How can one small protein suit a surface that is both oily and charged? On the ribosomal silencing factor RsfS, leucines and aromatic rings lie near acidic side chains, so a binder must cover hydrophobic surface without stranding the charges. The binder here is a nanobody. All structures and binding effects below are inferred by computation, not observed.

Target: MSNCQENIPSMNLEPSPSASNSHDLKIKTANKDVQACLKVVHEALTDVKAKDILELDVSTISNVADAIVIASGTSTRHVKALADNVADEARKAGFRPIGVEGERDAEWILIDLGFVVVHVMLPTARKFYDLESLWRAPESVA

Starting nanobody: DVQLQASGGGSVQAGGSLRLSCVASQNINSIPAMGWYRQVPGSQRERVALIFRGSTYYAGSVEGRFTISRDNAKNSIYLQMNNLKPEDSAVYYCRALSGGNYWGQGTQVTVSS

In silico complex, binder last:
């Protein structure tokens, strides 16, 4: 939850300030930015009809979360289209991509948005690398 | 959960070299996307180097000077930084991009002219 990442400390969902301090406010603001970014990513993926979208909250006891989103495309062309739309919609929403890698073969494209990392993969690559098992994933949806 | 701790920073004059180490709390053999990031106070984190599916990728500002590597037997990735410049001064962090991590303590690199 807490991270050293600079985040916009401009919002709180609810000001109930009796116990709040600057650390609590930054944590709540960082989580809100992550949620806004995740919403943009999810909508970008669904708009281009991604398969099997999975969001993993990777927060720790210190509670500065990076999130991971994994989705499948049905072909390398579809994987590329999904990744392009994610990057474009994230940029429009103010979440400039730090990097996009893997576009040449498009079996697995990684979009690094900072506190959100998006993986768009063919089902074969997704099964082979099995990123979900690194987290003792809950009952699988894939 | 994979937890990552970067170390090996320090002060060096321009033109010098440093080698950063990042030790994982768990096995990294199955984590194909790992990278190094840096941050100057008040700025957004930037990715400096990435290992992704056996390939390496670098920010343009460090290409040719920095080398990322991994040693699965030691559960570590490294950043060899040569020909350091004052603009390389930052806190450096490592991250697993395809597995979980958190942004724990980084390691400070300070390059004086």
């Amino acid at each position: 939850m807490s991270n050293c990442q600079e985040n916009i400390p401009s919002m709180n969902l609810e000001p109930s300030p009796s116990a709040s301090n600057s650390h609590d406010l930054k944590i709540k603001t960082a989580n809100k930015d992550v949620q806004a970014c995740l919403k943009v990513v999810h909508e970008a993926l669904t708009d281009v009809k991604a398969k099997d979208i999975l969001e993993l909250d990777v927060s720790t006891i210190s509670n500065v979360a990076d999130a991971i989103v994994i989705a499948s495309g049905t072909s390398t062309r579809h994987v590329k289209a999904l990744a392009d739309n994610v990057a474009d919609e994230a940029r429009k929403a103010g979440f400039r991509p730090i990097g996009v890698e893997g576009e040449r073969d498009a079996e697995w494209i990684l979009i690094d948005l900072g506190f959100v990392v998006v993986h768009v993969m063919l089902p074969t690559a997704r099964k082979f690398y099995d990123l979900e098992s690194l987290w003792r994933a809950p009952e699988s949806v894939a | 959960d994979v937890q990552l701790q970067a170390s090996g920073g320090g002060s060096v004059q321009a033109g010098g070299s440093l080698r950063l180490s990042c030790v994982a709390s768990q096995n990294i053999n199955s984590i194909p996307a790992m990278g190094w990031y840096r941050q100057v106070p008040g700025s957004q984190r930037e990715r400096v180097a990435l290992i992704f599916r056996g390939s390496t990728y670098y920010a343009g500002s460090v290409e040719g000077r920095f080398t990322i590597s991994r040693d699965n037997a030691k559960n570590s990735i490294y950043l060899q930084m040569n020909n350091l410049k004052p603009e390389d001064s930052a806190v450096y962090y490592c991250r697993a991009l395809s597995g979980g991590n958190y942004w724990g303590q980084g390691t400070q690199v300070t390059v004086s002219s």

Numbering runs sequentially along each chain rather than by an antibody scheme. Mutations are always in the binder, and each variant is built on and compared with the working design, the best so far.

Problem. Y57, in CDR2, rests against target E101. Is Y57->N a predicted upgrade or downgrade for binding?

Solution. A large downgrade. No reliable binding arrangement emerges. Asparagine is short and polar, and probably cannot cover the glutamate's side chain as the ring does.

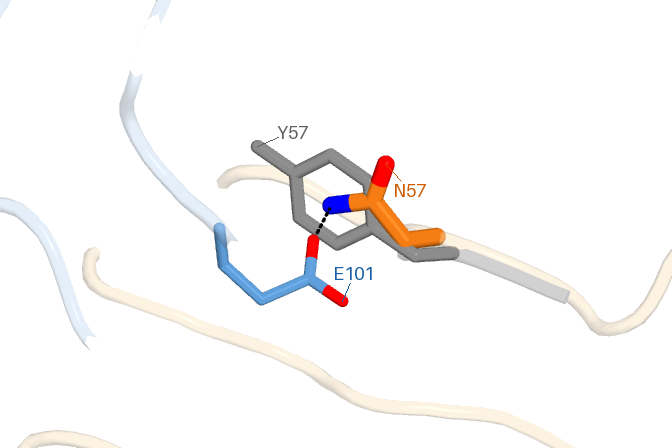
Y57->N beside target E101, with the old side chain gray, the new one orange and the target blue. These views use one predicted model apiece and draw its polar contacts as dashes; only those that persist from model to model count as bonds in the text.

Problem. Y57 touches target E101, while R95 in CDR3 forms a salt bridge with target D112 and hydrogen-bonds to the backbone of target G114. Indicate whether Y57->R/R95->Y raises, lowers or preserves predicted binding.

Solution. Lowers it sharply, leaving the binder's placement uncertain. Removing the charge opposite D112 may be costly, but the two mutations' effects cannot be separated.

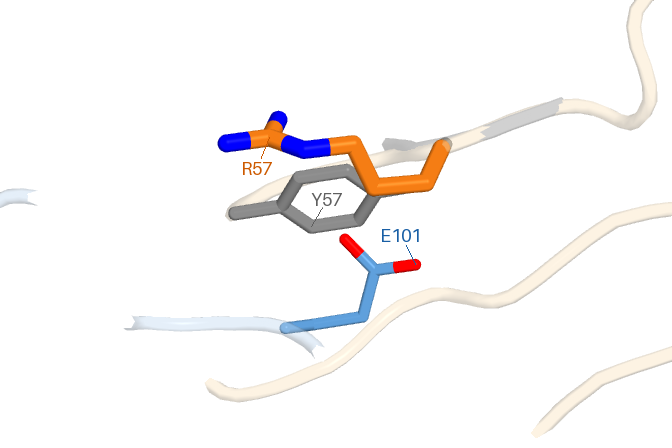
Y57->R near target E101, overlaid on the earlier complex.

Problem. P32, in CDR1, sits against target W108 and Y129. Is P32->F predicted to make the binder stickier?

Solution. No, far less sticky. The complex no longer takes a dependable shape. Phenylalanine may be too bulky beside these rings, and it sacrifices proline's rigidity.

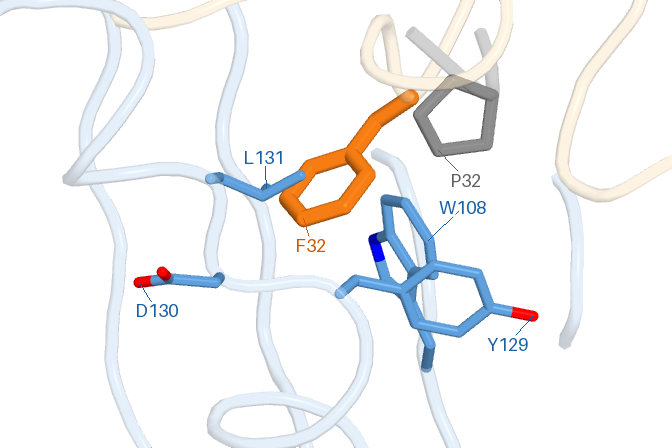
P32->F with target W108, Y129, D130 and L131, superimposed on the earlier complex.

Problem. Consider again Y57, lying against target E101. Is Y57->W an expected upgrade or downgrade?

Solution. A large downgrade, with no trustworthy docking. Aromatic character alone seems insufficient; tyrosine's size or hydroxyl may matter.

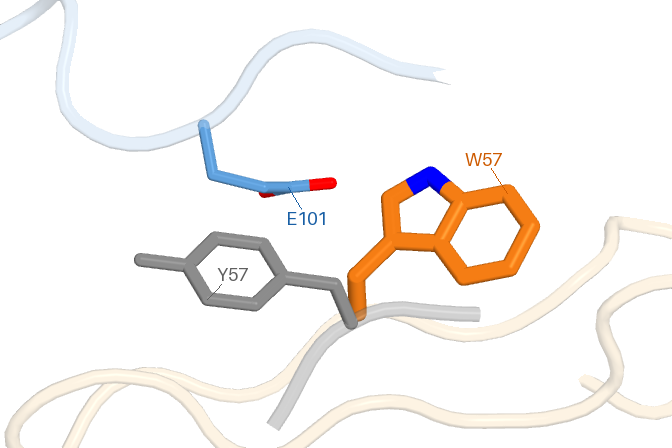
Y57->W beside target E101.

Problem. In CDR3, S98 contacts target W108 and L131, and G100 only grazes target V58 and W135. Does S98->V/G100->M raise, lower or preserve computed binding?

Solution. Raises it, and this variant becomes the working design. V98 keeps serine's partners and adds target L134, while M100 settles against target V58. Both plausibly bury more hydrophobic surface, though this variant cannot divide the credit.

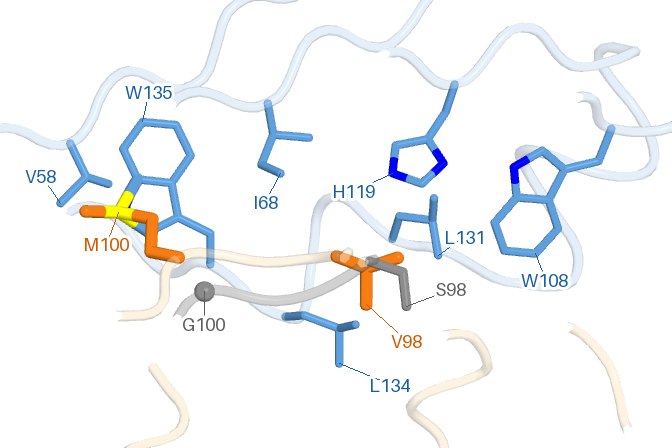
S98->V/G100->M among target V58, I68, W108, H119, L131, L134 and W135.

Problem. F52, in CDR2, lies against target E101, W108 and L110. L97, in CDR3, also touches L110, and its backbone hydrogen-bonds to target H119. Is F52->N/L97->G likely to make the modelled binder stickier?

Solution. No, much less sticky, and no convincing complex forms. Stripping both hydrophobic side chains from L110 probably hollows out the interface.

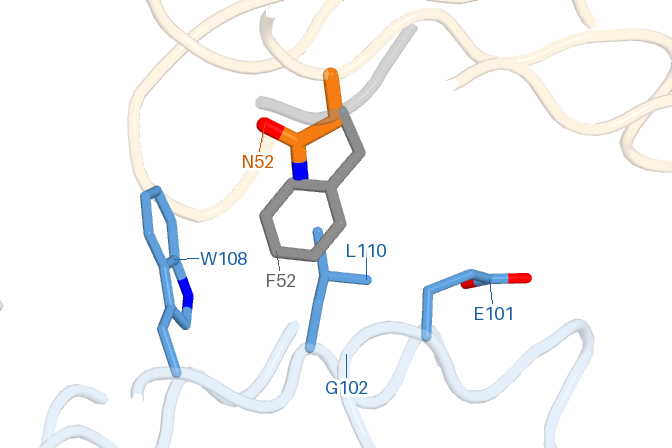
F52->N with target E101, G102, W108 and L110, placed on the earlier complex.

Problem. R53, in CDR2, makes salt bridges with target D105 and E107 and leans on target W108. Y102, in CDR3, touches target T60. Is R53->L/Y102->I a predicted upgrade or downgrade?

Solution. Neither; a sideways move, which is not carried forward. L53 meets target W108 and Y129, and I102 finds no lasting partner. The binder shifts, its R47 gaining target I98 and its P32 losing a contact with target L131. New hydrophobic contact may offset the lost salt bridges.

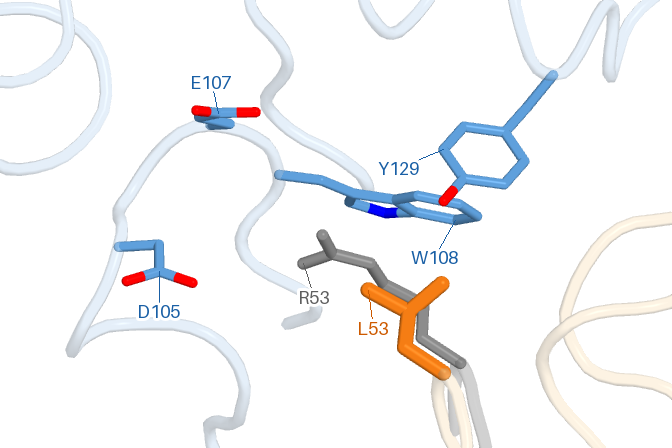
R53->L with target D105, E107, W108 and Y129.

Problem. In the working design, P32 touches target W108, Y129 and L131. Indicate whether P32->V raises, lowers or preserves expected binding.

Solution. Roughly preserves it, and proline stays. V32 keeps both aromatic partners but loses L131. Being near proline in size probably makes valine tolerable.

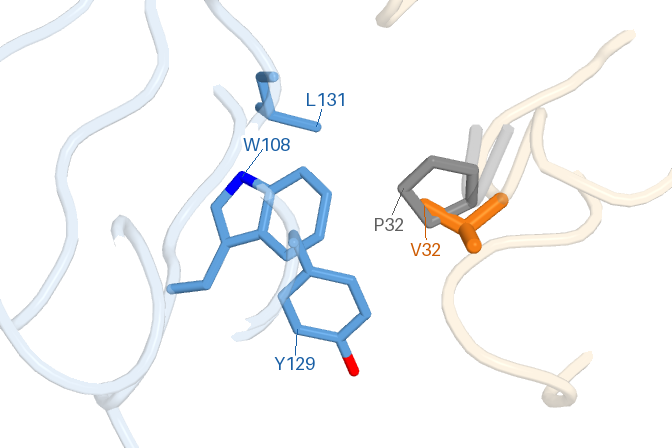
P32->V with target W108, Y129 and L131.

Problem. L50 and Y57, both in CDR2, rest on target E101. Is L50->I/Y57->R predicted to make the binder stickier?

Solution. No, less sticky. I50 keeps its contact and R57 forms a salt bridge with E101, but the binder moves: F52 gains target G102, while P32 loses target L131 and V98 loses target L134. An exposed ion pair may not repay the lost packing, though either mutation could be responsible.

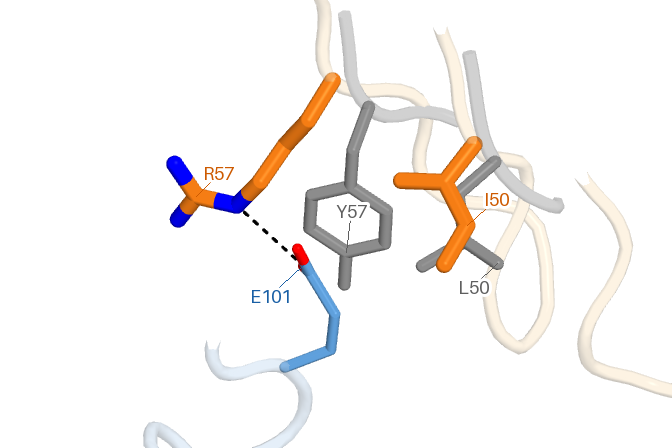
L50->I/Y57->R around target E101.

Problem. G99, in CDR3, just brushes target I68 and L134. For modelled binding, is G99->V an upgrade or a downgrade?

Solution. An upgrade, and it joins the working design. As the binder resettles, V99 takes over target L134 from V98. The backbone of V98 now hydrogen-bonds to target W135, M100 reaches target L56, and framework Q44 hydrogen-bonds to the backbone of target C4. Valine probably adds hydrophobic cover and restrains a flexible loop.

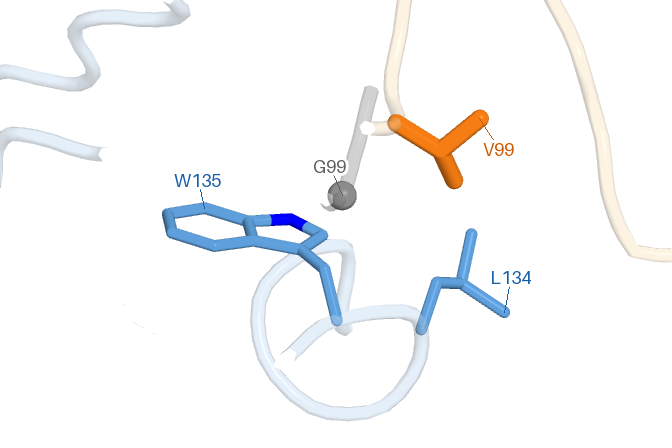
G99->V beside target L134 and W135.

Problem. V98 contacts target W108 and L131, and its backbone bonds to target W135. Does the reversion V98->S raise, lower or preserve predicted binding?

Solution. Lowers it. Serine still touches W108 and L131, but the binder shifts and loses both the W135 bond and Q44's bond to target C4. This isolates a contribution from valine, which presumably suits these nonpolar neighbors better than a hydroxyl does.

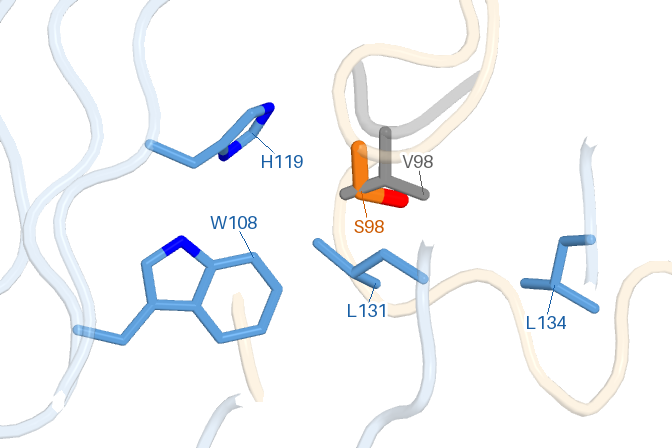
V98->S with target W108, H119, L131 and L134.

Problem. N101, in CDR3, makes only glancing contact with target V64 and D66. Is N101->L expected to make the binder stickier?

Solution. No, less sticky. Leucine presses against D66, the binder shifts, and Q44 loses its bond to target C4. A hydrocarbon may shield the aspartate from water while offering no hydrogen bond in return.

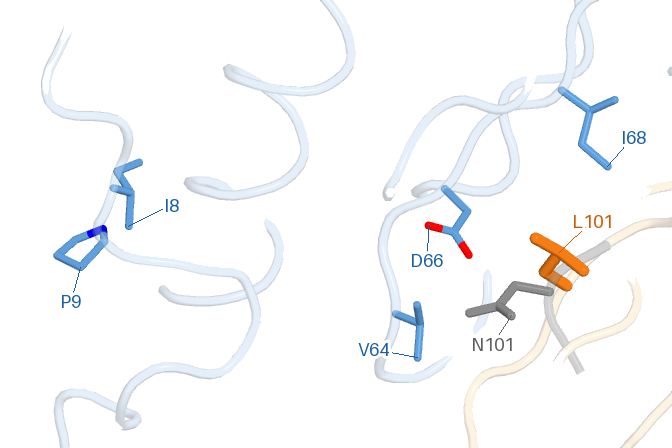
N101->L with target I8, P9, V64, D66 and I68.

Problem. L97 lies against target L110 and bonds through its backbone to target H119. Is L97->N a computed upgrade or downgrade?

Solution. A large downgrade, with no well-defined complex. Asparagine is similar in size and could still offer the backbone bond, so leucine's hydrophobicity is probably what counts.

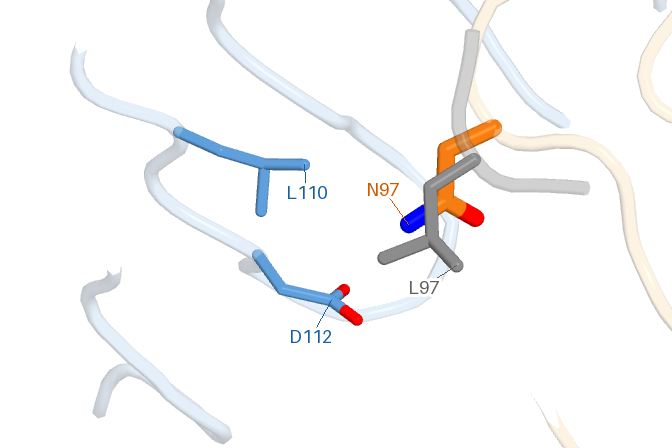
L97->N near target L110 and D112.

Problem. F52 touches target E101, W108 and L110. Indicate whether F52->Y raises, lowers or preserves modelled binding.

Solution. Lowers it greatly, and the docking becomes unreliable. Only a hydroxyl is added, which suggests a snug site with no room or partner for a polar group.

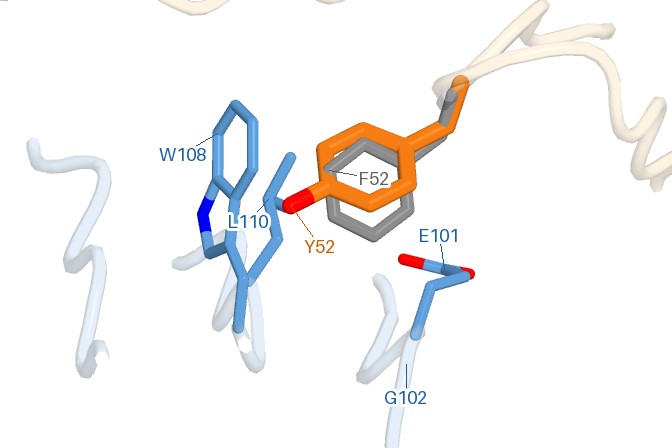
F52->Y with target E101, G102, W108 and L110, overlaid on the earlier complex.

Problem. F52 meets target E101, W108 and L110, while M100 covers target L56 and V58. Is F52->R/M100->G predicted to make the binder stickier?

Solution. No, far less sticky, with no credible placement. Arginine could in principle pair with E101, but two hydrophobic contacts are given up together, and either loss may be decisive.

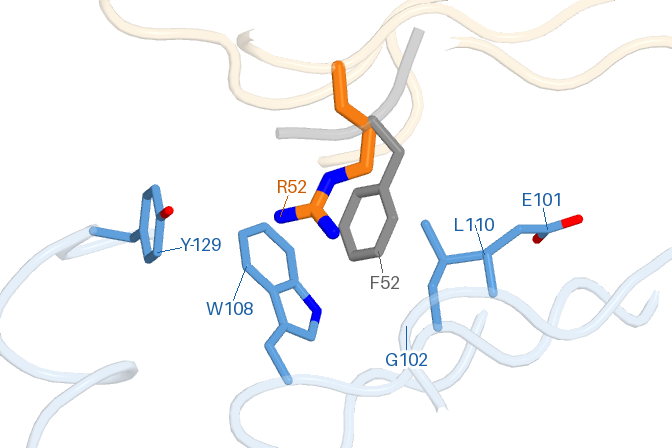
F52->R with target E101, G102, W108, L110 and Y129, superimposed on the earlier complex.

Problem. V98 sits against target W108 and L131, with a backbone bond to target W135. Is V98->I an expected upgrade or downgrade?

Solution. A downgrade. Isoleucine keeps these contacts and adds target L134, and F52 gains target G102, although Q44 loses its bond to target C4. The contacts do not clearly explain the decline; the extra carbon may crowd the site.

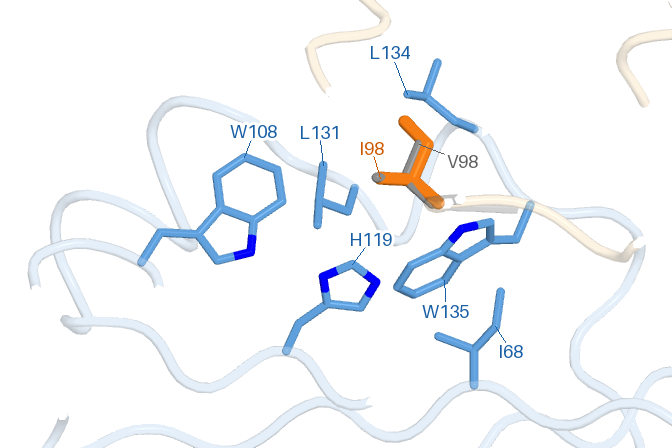
V98->I among target I68, W108, H119, L131, L134 and W135.

Problem. L50 rests on target E101. Does L50->Y raise, lower or preserve computed binding?

Solution. Lowers it steeply, leaving no dependable model of the complex. The ring may be too large for a spot where binder R47, F52 and Y57 also converge on E101.

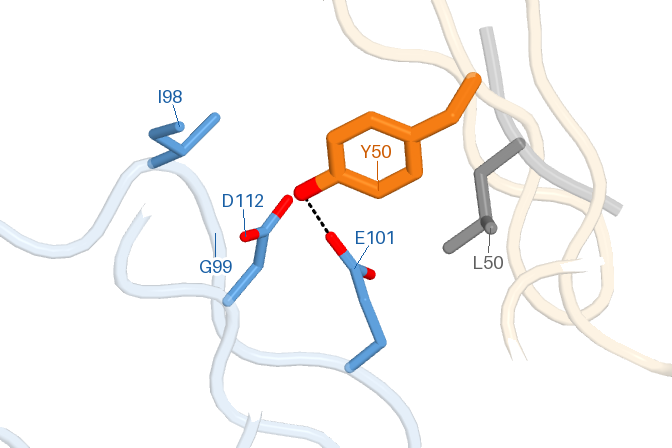
L50->Y with target I98, G99, E101 and D112.

Problem. P32 contacts target W108, Y129 and L131. Is P32->I likely to make the modelled binder stickier?

Solution. No, less sticky. I32 keeps the two rings but loses L131, the binder shifts, and Q44's bond to target C4 disappears. Valine loses L131 too at no clear cost, so size is the likelier cause: the predictions worsen from valine to isoleucine to phenylalanine, albeit on different working designs.

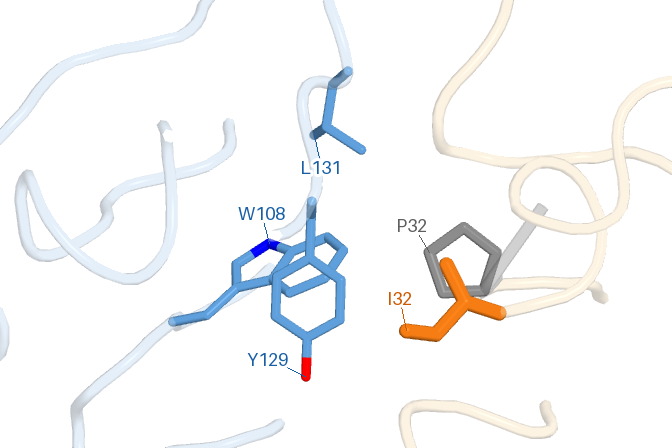
P32->I with target W108, Y129 and L131.

The best design overall carries S98->V/G99->V/G100->M. Its interface is modelled with confidence, and it is predicted to bind far better than the starting nanobody.

Final nanobody: DVQLQASGGGSVQAGGSLRLSCVASQNINSIPAMGWYRQVPGSQRERVALIFRGSTYYAGSVEGRFTISRDNAKNSIYLQMNNLKPEDSAVYYCRALVVMNYWGQGTQVTVSS

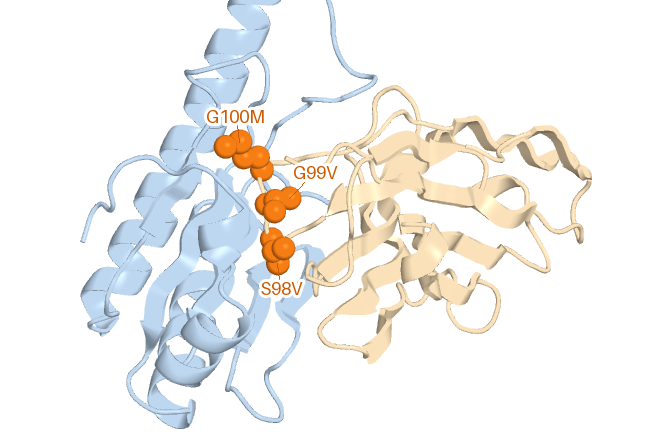
The whole final complex, with the target pale blue, the binder pale orange and side chains that differ from the start as orange spheres.

What does RsfS want from a binder? The predictions favor a closely fitted hydrophobic center: phenylalanine at binder position 52 against target E101, W108 and L110, leucine at 97 against L110, and a compact proline or valine at 32 beside target W108 and Y129. They favor extending that center through CDR3, with valine at 98 on target W108 and L131, valine at 99 on target L134, and methionine at 100 on target L56 and V58, although methionine's own contribution is never isolated.

Around the target's acids, the favored design keeps binder L50 and Y57 against E101, R47 paired with E101 and D112, and hydrogen bonds from Y37 to D112 and W103 to D66. Binder R95 bonds to the backbone of target G114, and R53 pairs with target D105 but appears replaceable. The roles of R47, Y37 and W103 rest on modelled contacts alone.

The predictions disfavor polar side chains at binder positions 52, 97 and 98, extra bulk at 32, 50 and 98, leucine at 101, and every replacement tried for Y57. They reward nonpolar side chains sized to the target's hydrophobic surface, and show that an added contact or salt bridge need not mean better predicted binding.